A glutamine on a short helical stretch marked the centre of the site, a polar side chain with a proline, two leucines and two aromatic residues for neighbours. It belonged to the target, a bacterial protein containing the DNA-binding domain of a methylated-DNA-[protein]-cysteine S-methyltransferase. The binder was a nanobody of 118 residues. All structures and outcomes here were computed rather than measured, with binding predicted from a model's scoring of the interface.

Target sequence: MKSINSRSTPLVYQFLLQIPKGKVVTYGMIAKQIGCKSARLIGNILHQNPNPQKFPCYKVVNAEGKIAINYAYGGKKEQIKRLKKDGIEVKNDKVNLKKYLWTPKM

Starting nanobody: EVQLVESGGGLVQPGGSLTLSCAASGSISSNSYMAWYRQAPGKKRELVAGIIGDIPIDYMDSVKGRFTISRDNAKNSVYLQMNSLRAEDTAVYYCAALVPGPGIYEYWGQGTLVTVSS

Co-folded model of the target and the binder:
Amino acid sequence: MKSINSRSTPLVYQFLLQIPKGKVVTYGMIAKQIGCKSARLIGNILHQNPNPQKFPCYKVVNAEGKIAINYAYGGKKEQIKRLKKDGIEVKNDKVNLKKYLWTPKM
Amino acid sequence: EVQLVESGGGLVQPGGSLTLSCAASGSISSNSYMAWYRQAPGKKRELVAGIIGDIPIDYMDSVKGRFTISRDNAKNSVYLQMNSLRAEDTAVYYCAALVPGPGIYEYWGQGTLVTVSS
């Protein structure tokens, strides 16, 4: 049944485009923003990103700021590379959320 | 607020082509999700194709290779090129937009009828 997932997918990618340069978000923040209770669904959607050059899935980290172990588009090394290119420091596979977390105002 | 107006529907023979247009007015970002849905008599409305910016992101399996969604952000318009039309494509086609705000705002056009018949 595609109807349940058909709205979550575009909402996730649409939200990614709003993230400012130099900022990150968490899986939970995306879930909350789009009205989805499943962080696992968010992870699955990001893993199937049809255009990683346009939709910056590399900016998504977990609640502790940890990057994805199995980032689909070149693994951990590629996610770190893209974060650094965006001006985001990565230390011990984590991003400092106090510095880089984006909190969109509602 | 956003208003969506579809045009381009009509009667066409099987194998023929039509181009649907959706003109958007009001405050809509070039990065907002816009999509074409369709509803055939007695069936639930279903997603046909979606686009964010100028990147198509979702095609219904039965239309892949026959339909193309595109967007002209300067004209604030989204298009659906429909080729190799079949009787099963007969439906009212709706343009929709999902616009971020406090929550997510959903806008729909009034629809345009496409009839594929011999």
């Amino acid at each position: 049944m595609k109807s349940i997932n058909s709205r979550s997918t575009p909402l996730v990618y649409q939200f990614l485009l709003q993230i400012p340069k130099g900022k990150v978000v968490t899986y939970g923040m995306i879930a909350k923003q789009i009205g989805c209770k499943s962080a696992r669904l968010i992870g699955n959607i990001l893993h199937q990103n049809p255009n990683p050059q346009k939709f910056p899935c590399y900016k998504v980290v977990n609640a502790e700021g940890k990057i994805a172990i199995n980032y689909a588009y070149g693994g951990k090394k590629e996610q770190i590379k893209r974060l650094k290119k965006d001006g985001i420091e990565v230390k011990n596979d984590k991003v400092n959320l106090k510095k880089y977390l984006w909190t969109p105002k509602m | 607020e956003v208003q969506l107006v579809e045009s381009g529907g009509g009667l066409v023979q099987p194998g023929g082509s039509l181009t649907l247009s959706c003109a958007a007015s009001g405050s809509i970002s070039s990065n907002s999700y816009m999509a074409w849905y369709r509803q055939a008599p007695g069936k639930k409305r279903e997603l046909v194709a979606g686009i964010i910016g100028d990147i198509p992101i979702d095609y219904m399996d039965s239309v892949k290779g026959r339909f193309t969604i595109s967007r002209d952000n300067a004209k604030n318009s989204v298009y659906l090129q429909m080729n190799s039309l079949r009787a099963e494509d007969t439906a009212v086609y709706y343009c929709a937009a999902l616009v971020p705000g406090p929550g997510i705002y959903e806008y729909w056009g009034q629809g345009t009828l496409v009839t594929v018949s011999s």

Numbering ran sequentially along each chain and followed no antibody scheme. In the starting model, the nanobody's CDR1 and CDR3 loops met the helical stretch around target Gln14, while CDR2 reached from target Pro10 to a loop bearing target Phe55. Each trial was made on the template, the best design up to that point, and compared with it.

The first trial, I57H, replaced a CDR2 isoleucine that rested against target Pro10, Pro50 and Phe55. The change was predicted to be damaging. The variant could not be placed reliably on the target, but a polar imidazole was plausibly a poor partner for these nonpolar rings.

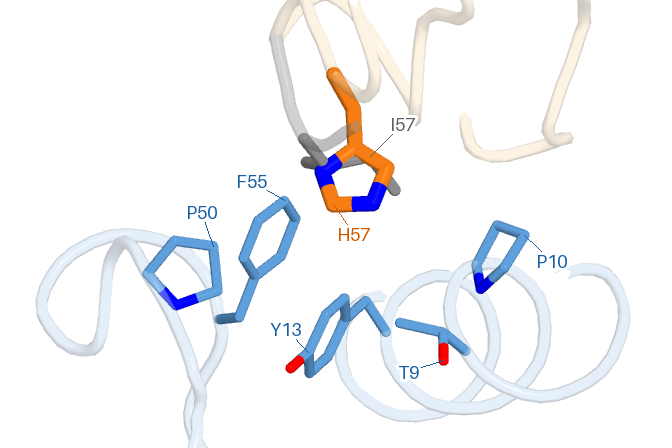
I57H, with the old side chain in gray, the new one in orange, and target Thr9, Pro10, Tyr13, Pro50 and Phe55 in blue. Here and below, any dashes link polar atoms that lie close in one sampled model; the text counts only contacts that most of the models share.

I52L altered another CDR2 isoleucine, which lay among target Pro10, Tyr13, Gln14 and Phe55. Predicted binding was weaker, and no dependable model of the complex emerged. Leucine matches isoleucine in size but branches one carbon farther from the backbone, so the fault probably lay in shape.

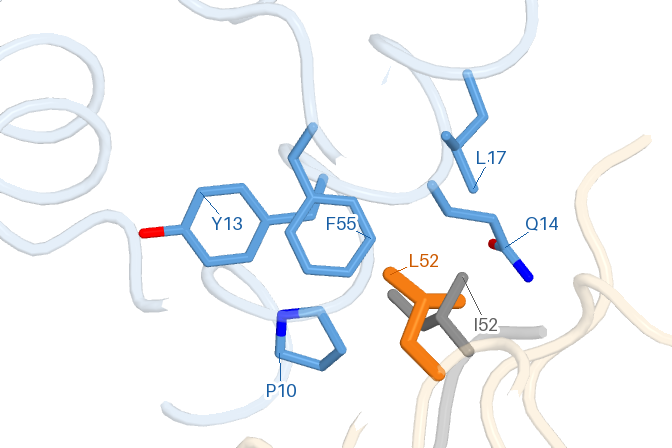
I52L amid target Pro10, Tyr13, Gln14, Leu17 and Phe55.

I52V shortened the same isoleucine, between the target's helix and Phe55, by one carbon. This was predicted to be neutral, and the template was kept. Val52 retained the same partners, although the nanobody shifted and its Leu98 lost contact with target Leu11. Together with the leucine result, this suggested that branching at the β-carbon mattered more here than volume.

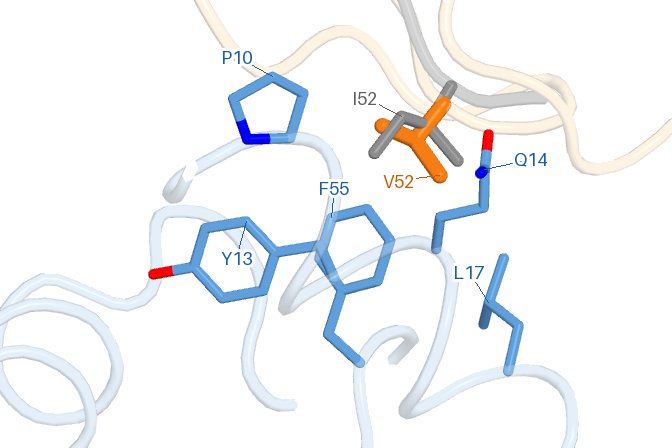
I52V with target Pro10, Tyr13, Gln14, Leu17 and Phe55.

With I57N, a small amide took the place of the isoleucine facing target Pro10, Pro50 and Phe55. The predicted effect was strongly negative, and the binding geometry was uncertain. Both polar replacements at this position had fared poorly, probably because the patch offered few hydrogen bonds to repay a polar group for shedding water.

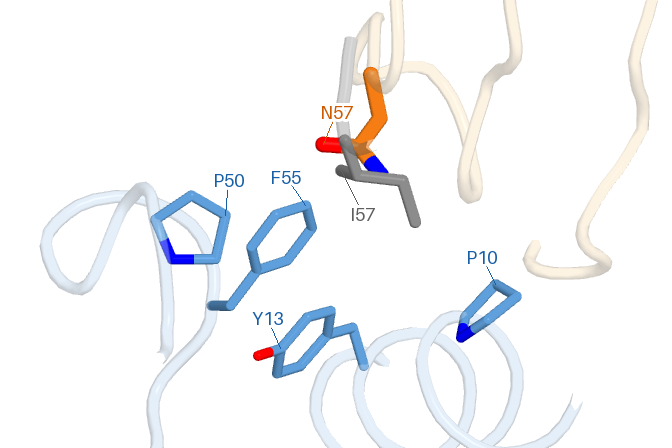
I57N beside target Pro10, Tyr13, Pro50 and Phe55.

In CDR3, L98W enlarged a leucine that touched target Leu11 and shared a backbone hydrogen bond with target Gln14. The variant was superior by the score and became the template. Trp98 kept both interactions, while the nanobody moved so that its Ile104 met target Ile34. The gain may have come from this repositioning, since the indole itself found no new partner.

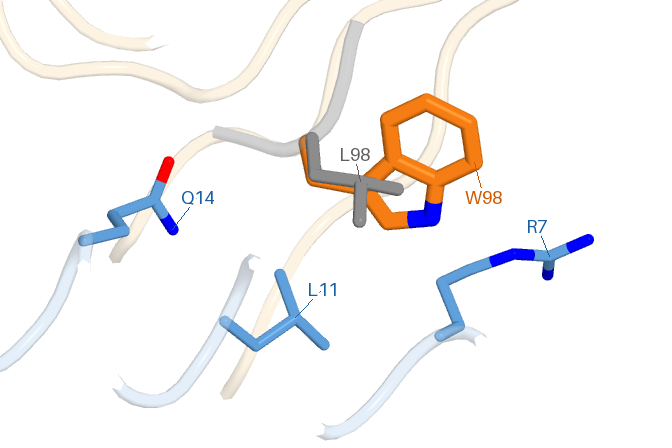
L98W near target Arg7, Leu11 and Gln14.

P100L exchanged a CDR3 proline that sat against target Gln14 and Gln18. It was predicted to be beneficial and was carried forward. Leu100 contacted target Gln14 and Phe15, and the adjacent Gly101 gained a backbone hydrogen bond with target Gln33. Leucine probably helped by reaching the aromatic ring, and removing the proline may also have let the loop settle more freely.

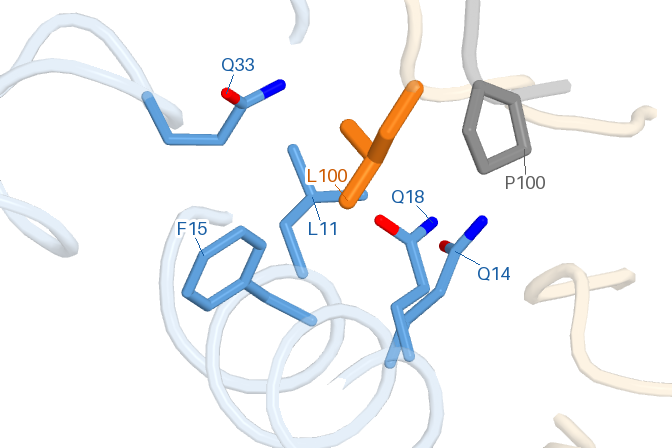
P100L among target Leu11, Gln14, Phe15, Gln18 and Gln33.

S32G removed the side chain of a CDR1 serine that only grazed target Gln14. The change was predicted to be deleterious. Gly32 was just as peripheral, but the binder's Ile52 no longer lay against that glutamine. The serine may have had a supporting role, steadying the loops in a way that flexible glycine could not.

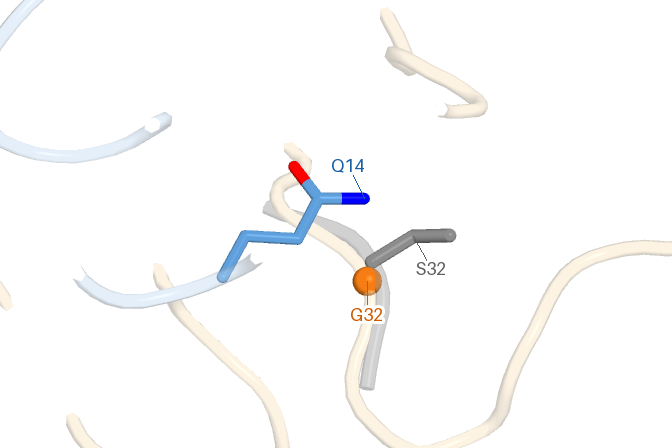
S32G next to target Gln14.

Y33F/D58Y/L100A involved all three binding loops. In the template, Tyr33 touched target Pro10 and had a backbone hydrogen bond with target Gln14, Asp58 brushed the same proline, and Leu100 met target Gln14 and Phe15. Predicted binding was much weaker, with no trustworthy arrangement of the two chains. Trimming Leu100 to a methyl group was a plausible cause, but its effect could not be separated from the others.

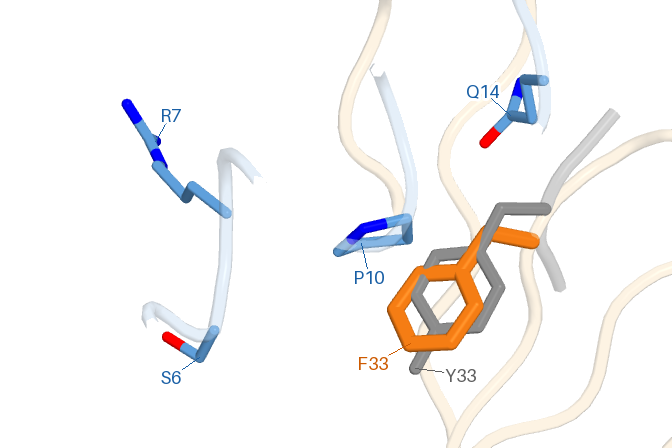
Y33F with target Ser6, Arg7, Pro10 and Gln14.

Y33N/I55T/W98L made three side chains smaller. Tyr33 had rested on target Pro10, Ile55 on target Lys54 and Phe55, and Trp98 on target Leu11, and both of the binder's aromatic residues had backbone hydrogen bonds with target Gln14. The set was predicted to be tolerated, without advantage, and was not adopted. Asn33 kept the proline contact but lost its hydrogen bond, Thr55 held only target Phe55, and Leu98 added target Arg7. Leu100 gained contact with target Leu11 and a backbone hydrogen bond with target Gln14, while Gly101 lost its bond. Gains in CDR3 may have offset the losses.

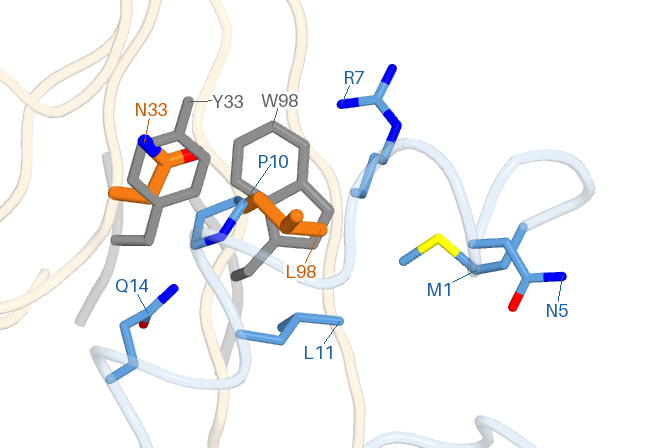
W98L and Y33N, with target residues including Arg7, Pro10, Leu11 and Gln14.

In N31V/L100Y/E106Q, the outgoing residues were Asn31, beside target Leu17, Leu100, against target Gln14 and Phe15, and Glu106, which had no consistent partner in this template. The variant was far inferior by the score, and its contacts could not be assigned. Tyrosine may have been too bulky for position 100, although it was never tried alone.

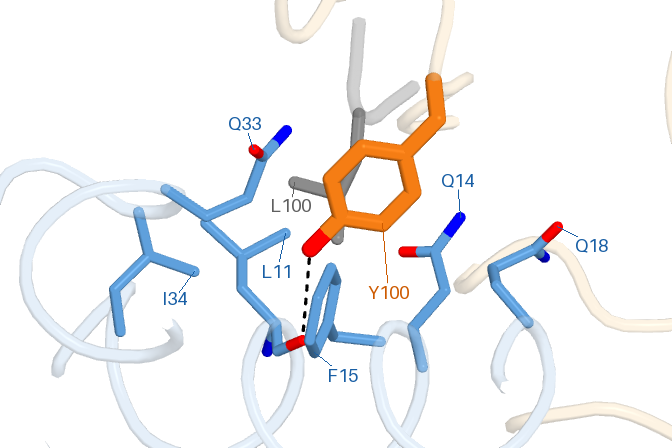
L100Y among target Leu11, Gln14, Phe15, Gln18, Gln33 and Ile34.

I55V/W98L/V99I altered Ile55, which lay on target Lys54 and Phe55, Trp98, which engaged target Leu11 and Gln14, and Val99, which scarcely reached that glutamine. The combination was predicted to be advantageous and became the template. Val55 added target Asn51 to its position's partners, Leu98 added target Arg7, and Ile99 stayed marginal. Ile57 met target Pro50, and Leu100 again gained target Leu11 and a backbone hydrogen bond with target Gln14. In exchange, Tyr33 and Gly101 lost their hydrogen bonds to the target, and Ile52 drew away from target Gln14. The return to Leu98 had also been part of a neutral set, so its value seemed to depend on the accompanying changes, and none could be credited individually.

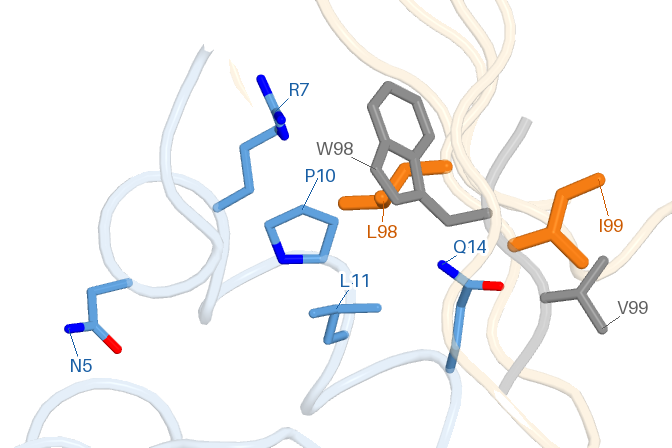
W98L and V99I near target Asn5, Arg7, Pro10, Leu11 and Gln14.

E106Q removed the charge from a CDR3 glutamate that now only skirted target Lys2 and Arg7. Predicted binding was essentially unchanged, and the template stood. Gln106 remained at the fringe of the arginine, while Leu98 picked up target Pro10. Glu106 had formed a salt bridge with that arginine in the starting design, but its charge apparently counted for little in this template.

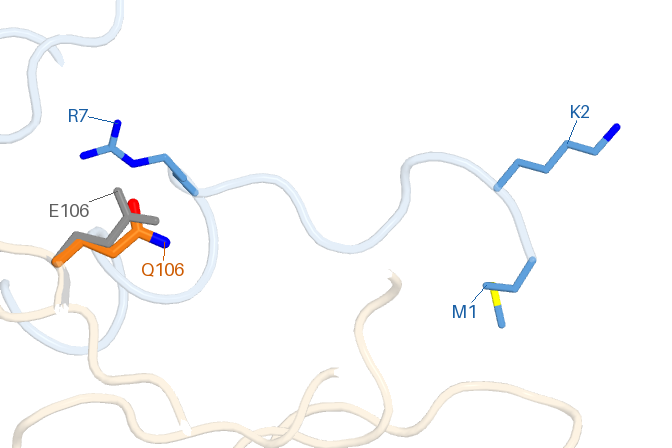
E106Q beside target Met1, Lys2 and Arg7.

N31I put a hydrophobic side chain in place of the CDR1 asparagine touching target Leu17. The change was predicted to be neutral and was left behind. Ile31 reached target Gln18 as well as Leu17, Ile52 regained target Gln14, and Leu98 met target Pro10. These added contacts did not explain the level outcome.

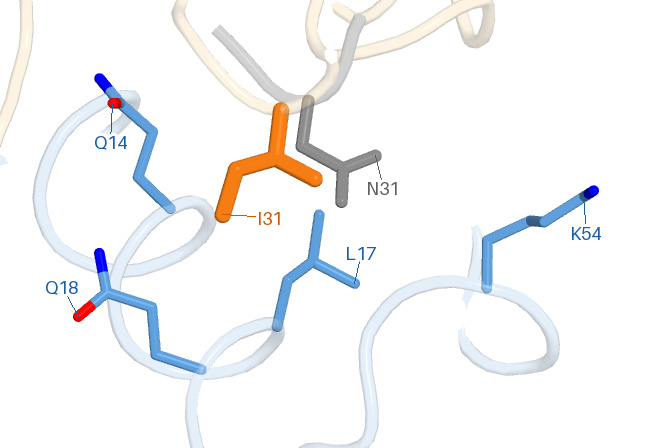
N31I with target Gln14, Leu17, Gln18 and Lys54.

L100V shortened the leucine that spanned target Leu11, Gln14 and Phe15 and made backbone hydrogen bonds with target Gln14 and Gln18. The predicted effect was negative. Val100 preserved both bonds but traded target Phe15 for target Gln33, with which Gly101 again formed a backbone hydrogen bond. Reaching the aromatic ring, as neither proline nor valine did, therefore seemed an important part of leucine's contribution.

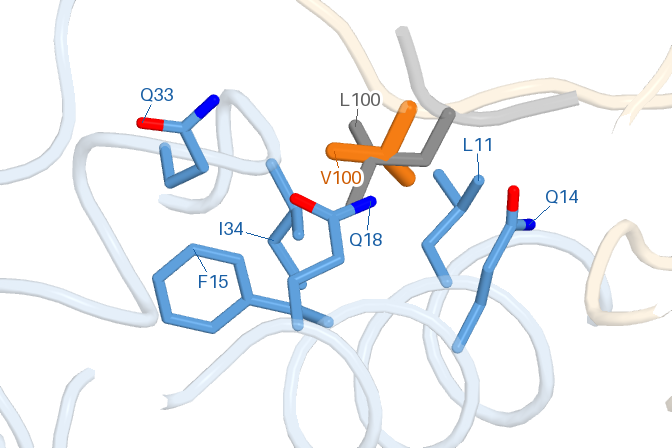
L100V amid target Leu11, Gln14, Phe15, Gln18, Gln33 and Ile34.

Y33L/I52L/E106Y replaced Tyr33 on target Pro10, Ile52 among target Pro10, Tyr13 and Phe55, and Glu106 at the margin of target Lys2 and Arg7. The set was predicted to be highly damaging and yielded no reliable complex. I52L had been unfavorable alone on an earlier template, and altering a second partner of the proline may have compounded the harm.

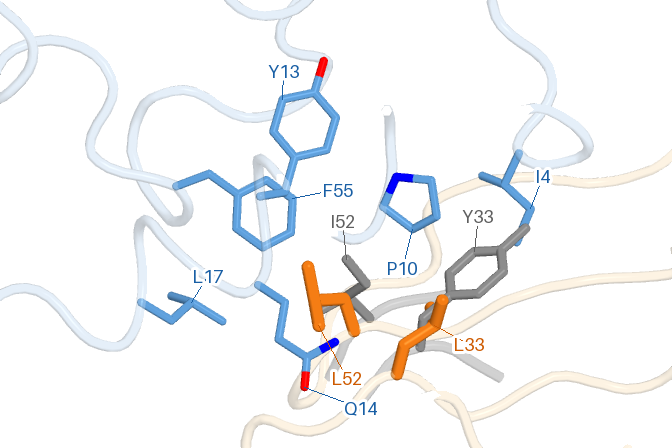
I52L and Y33L, with target residues including Pro10, Tyr13, Gln14 and Phe55.

N31D/V55G/E106Y changed Asn31 beside target Leu17, Val55 against target Asn51, Lys54 and Phe55, and the loosely engaged Glu106. Predicted binding was far weaker, and the nanobody's position was unresolved. Glycine would have stripped away the side chain covering the target loop, and aspartate would have set a charge beside a leucine. Tyr106, seen only in two strongly unfavorable sets, could also have contributed.

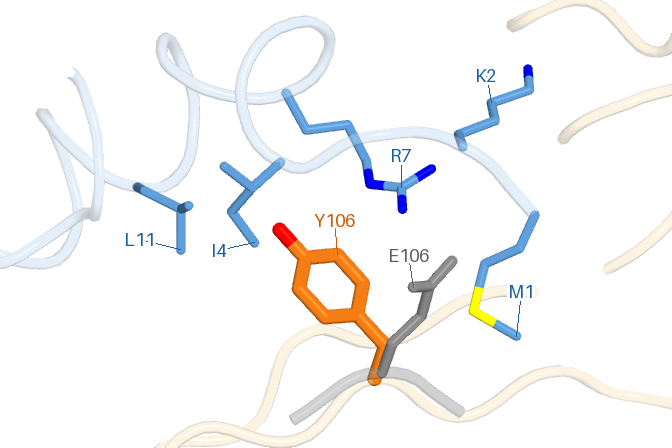
E106Y, with the variant overlaid on the template's pose, near target Met1, Lys2, Ile4, Arg7 and Leu11.

I57M substituted a longer, unbranched side chain for the isoleucine on target Pro10, Pro50 and Phe55. The variant was about equal by the score and did not displace the template. Met57 retained only the phenylalanine, while the binder's Asp54 formed a salt bridge with target Lys54. Unlike histidine and asparagine, methionine kept the position nonpolar, and the new ion pair may have made up for the looser fit.

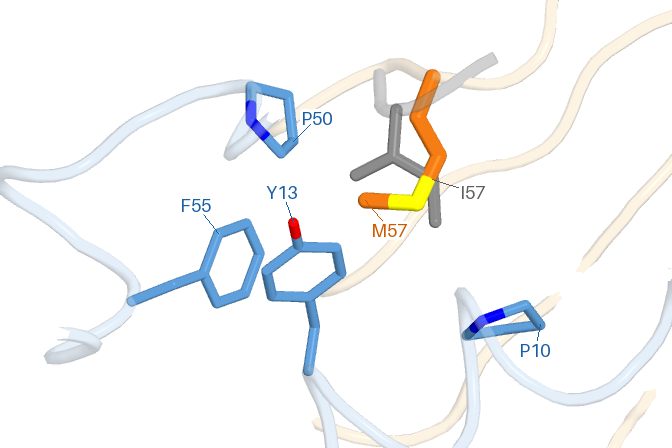
I57M facing target Pro10, Tyr13, Pro50 and Phe55.

I104M made the same exchange in CDR3, where the isoleucine bridged target Leu11 and Ile34. Here it was predicted to be deleterious. Met104 touched the same residues, so the contacts gave no explanation, though a more flexible side chain may have cost more to hold in place.

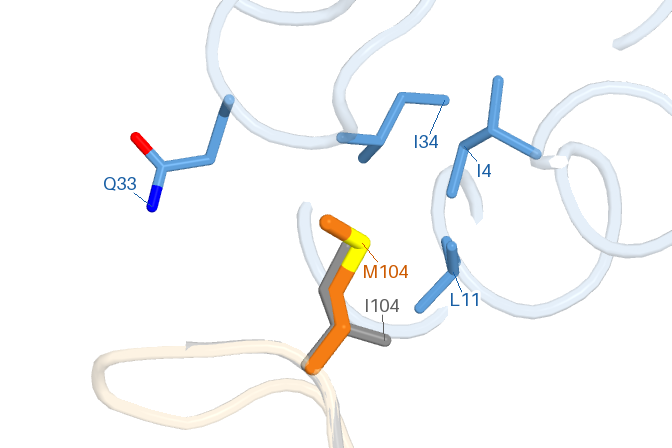
I104M beside target Ile4, Leu11, Gln33 and Ile34.

The best design overall was the template produced by I55V/W98L/V99I. Because position 98 had returned to leucine, it differed from the start only by I55V/V99I/P100L. Its predicted binding was far stronger than that of the starting nanobody, and its interface, which included framework Tyr37 against target Lys2, was modelled with confidence.

Final nanobody: EVQLVESGGGLVQPGGSLTLSCAASGSISSNSYMAWYRQAPGKKRELVAGIIGDVPIDYMDSVKGRFTISRDNAKNSVYLQMNSLRAEDTAVYYCAALILGPGIYEYWGQGTLVTVSS

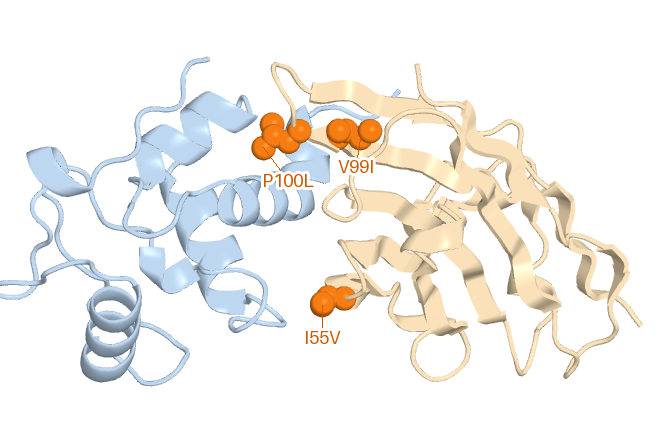
The whole final complex, with the target in pale blue, the binder in pale orange and the side chains that differ from the start as orange spheres.

Against this target, the predictions favored two groups of well-fitted aliphatic side chains. In CDR2, covering target Pro10, Tyr13 and Phe55, they favored a β-branched isoleucine or valine at position 52 and a nonpolar isoleucine or methionine at 57, with valine at 55 in the best combination. In CDR3, they favored a leucine at 100 that reached target Phe15 and an isoleucine at 104 across target Leu11 and Ile34. Position 98 accommodated leucine or tryptophan on target Leu11, depending on the surrounding sequence. The target's polar Gln14 and Gln18 were met through backbone hydrogen bonds, while binder positions 31 and 106 each accepted a change of chemistry without gain.

The changes to avoid were polar residues at 57, leucine at 52, glycine at 32, valine or a return to proline at 100, and methionine at 104. Hydrophobicity alone was a poor guide, since side chains of similar character fared differently when their reach or branching changed.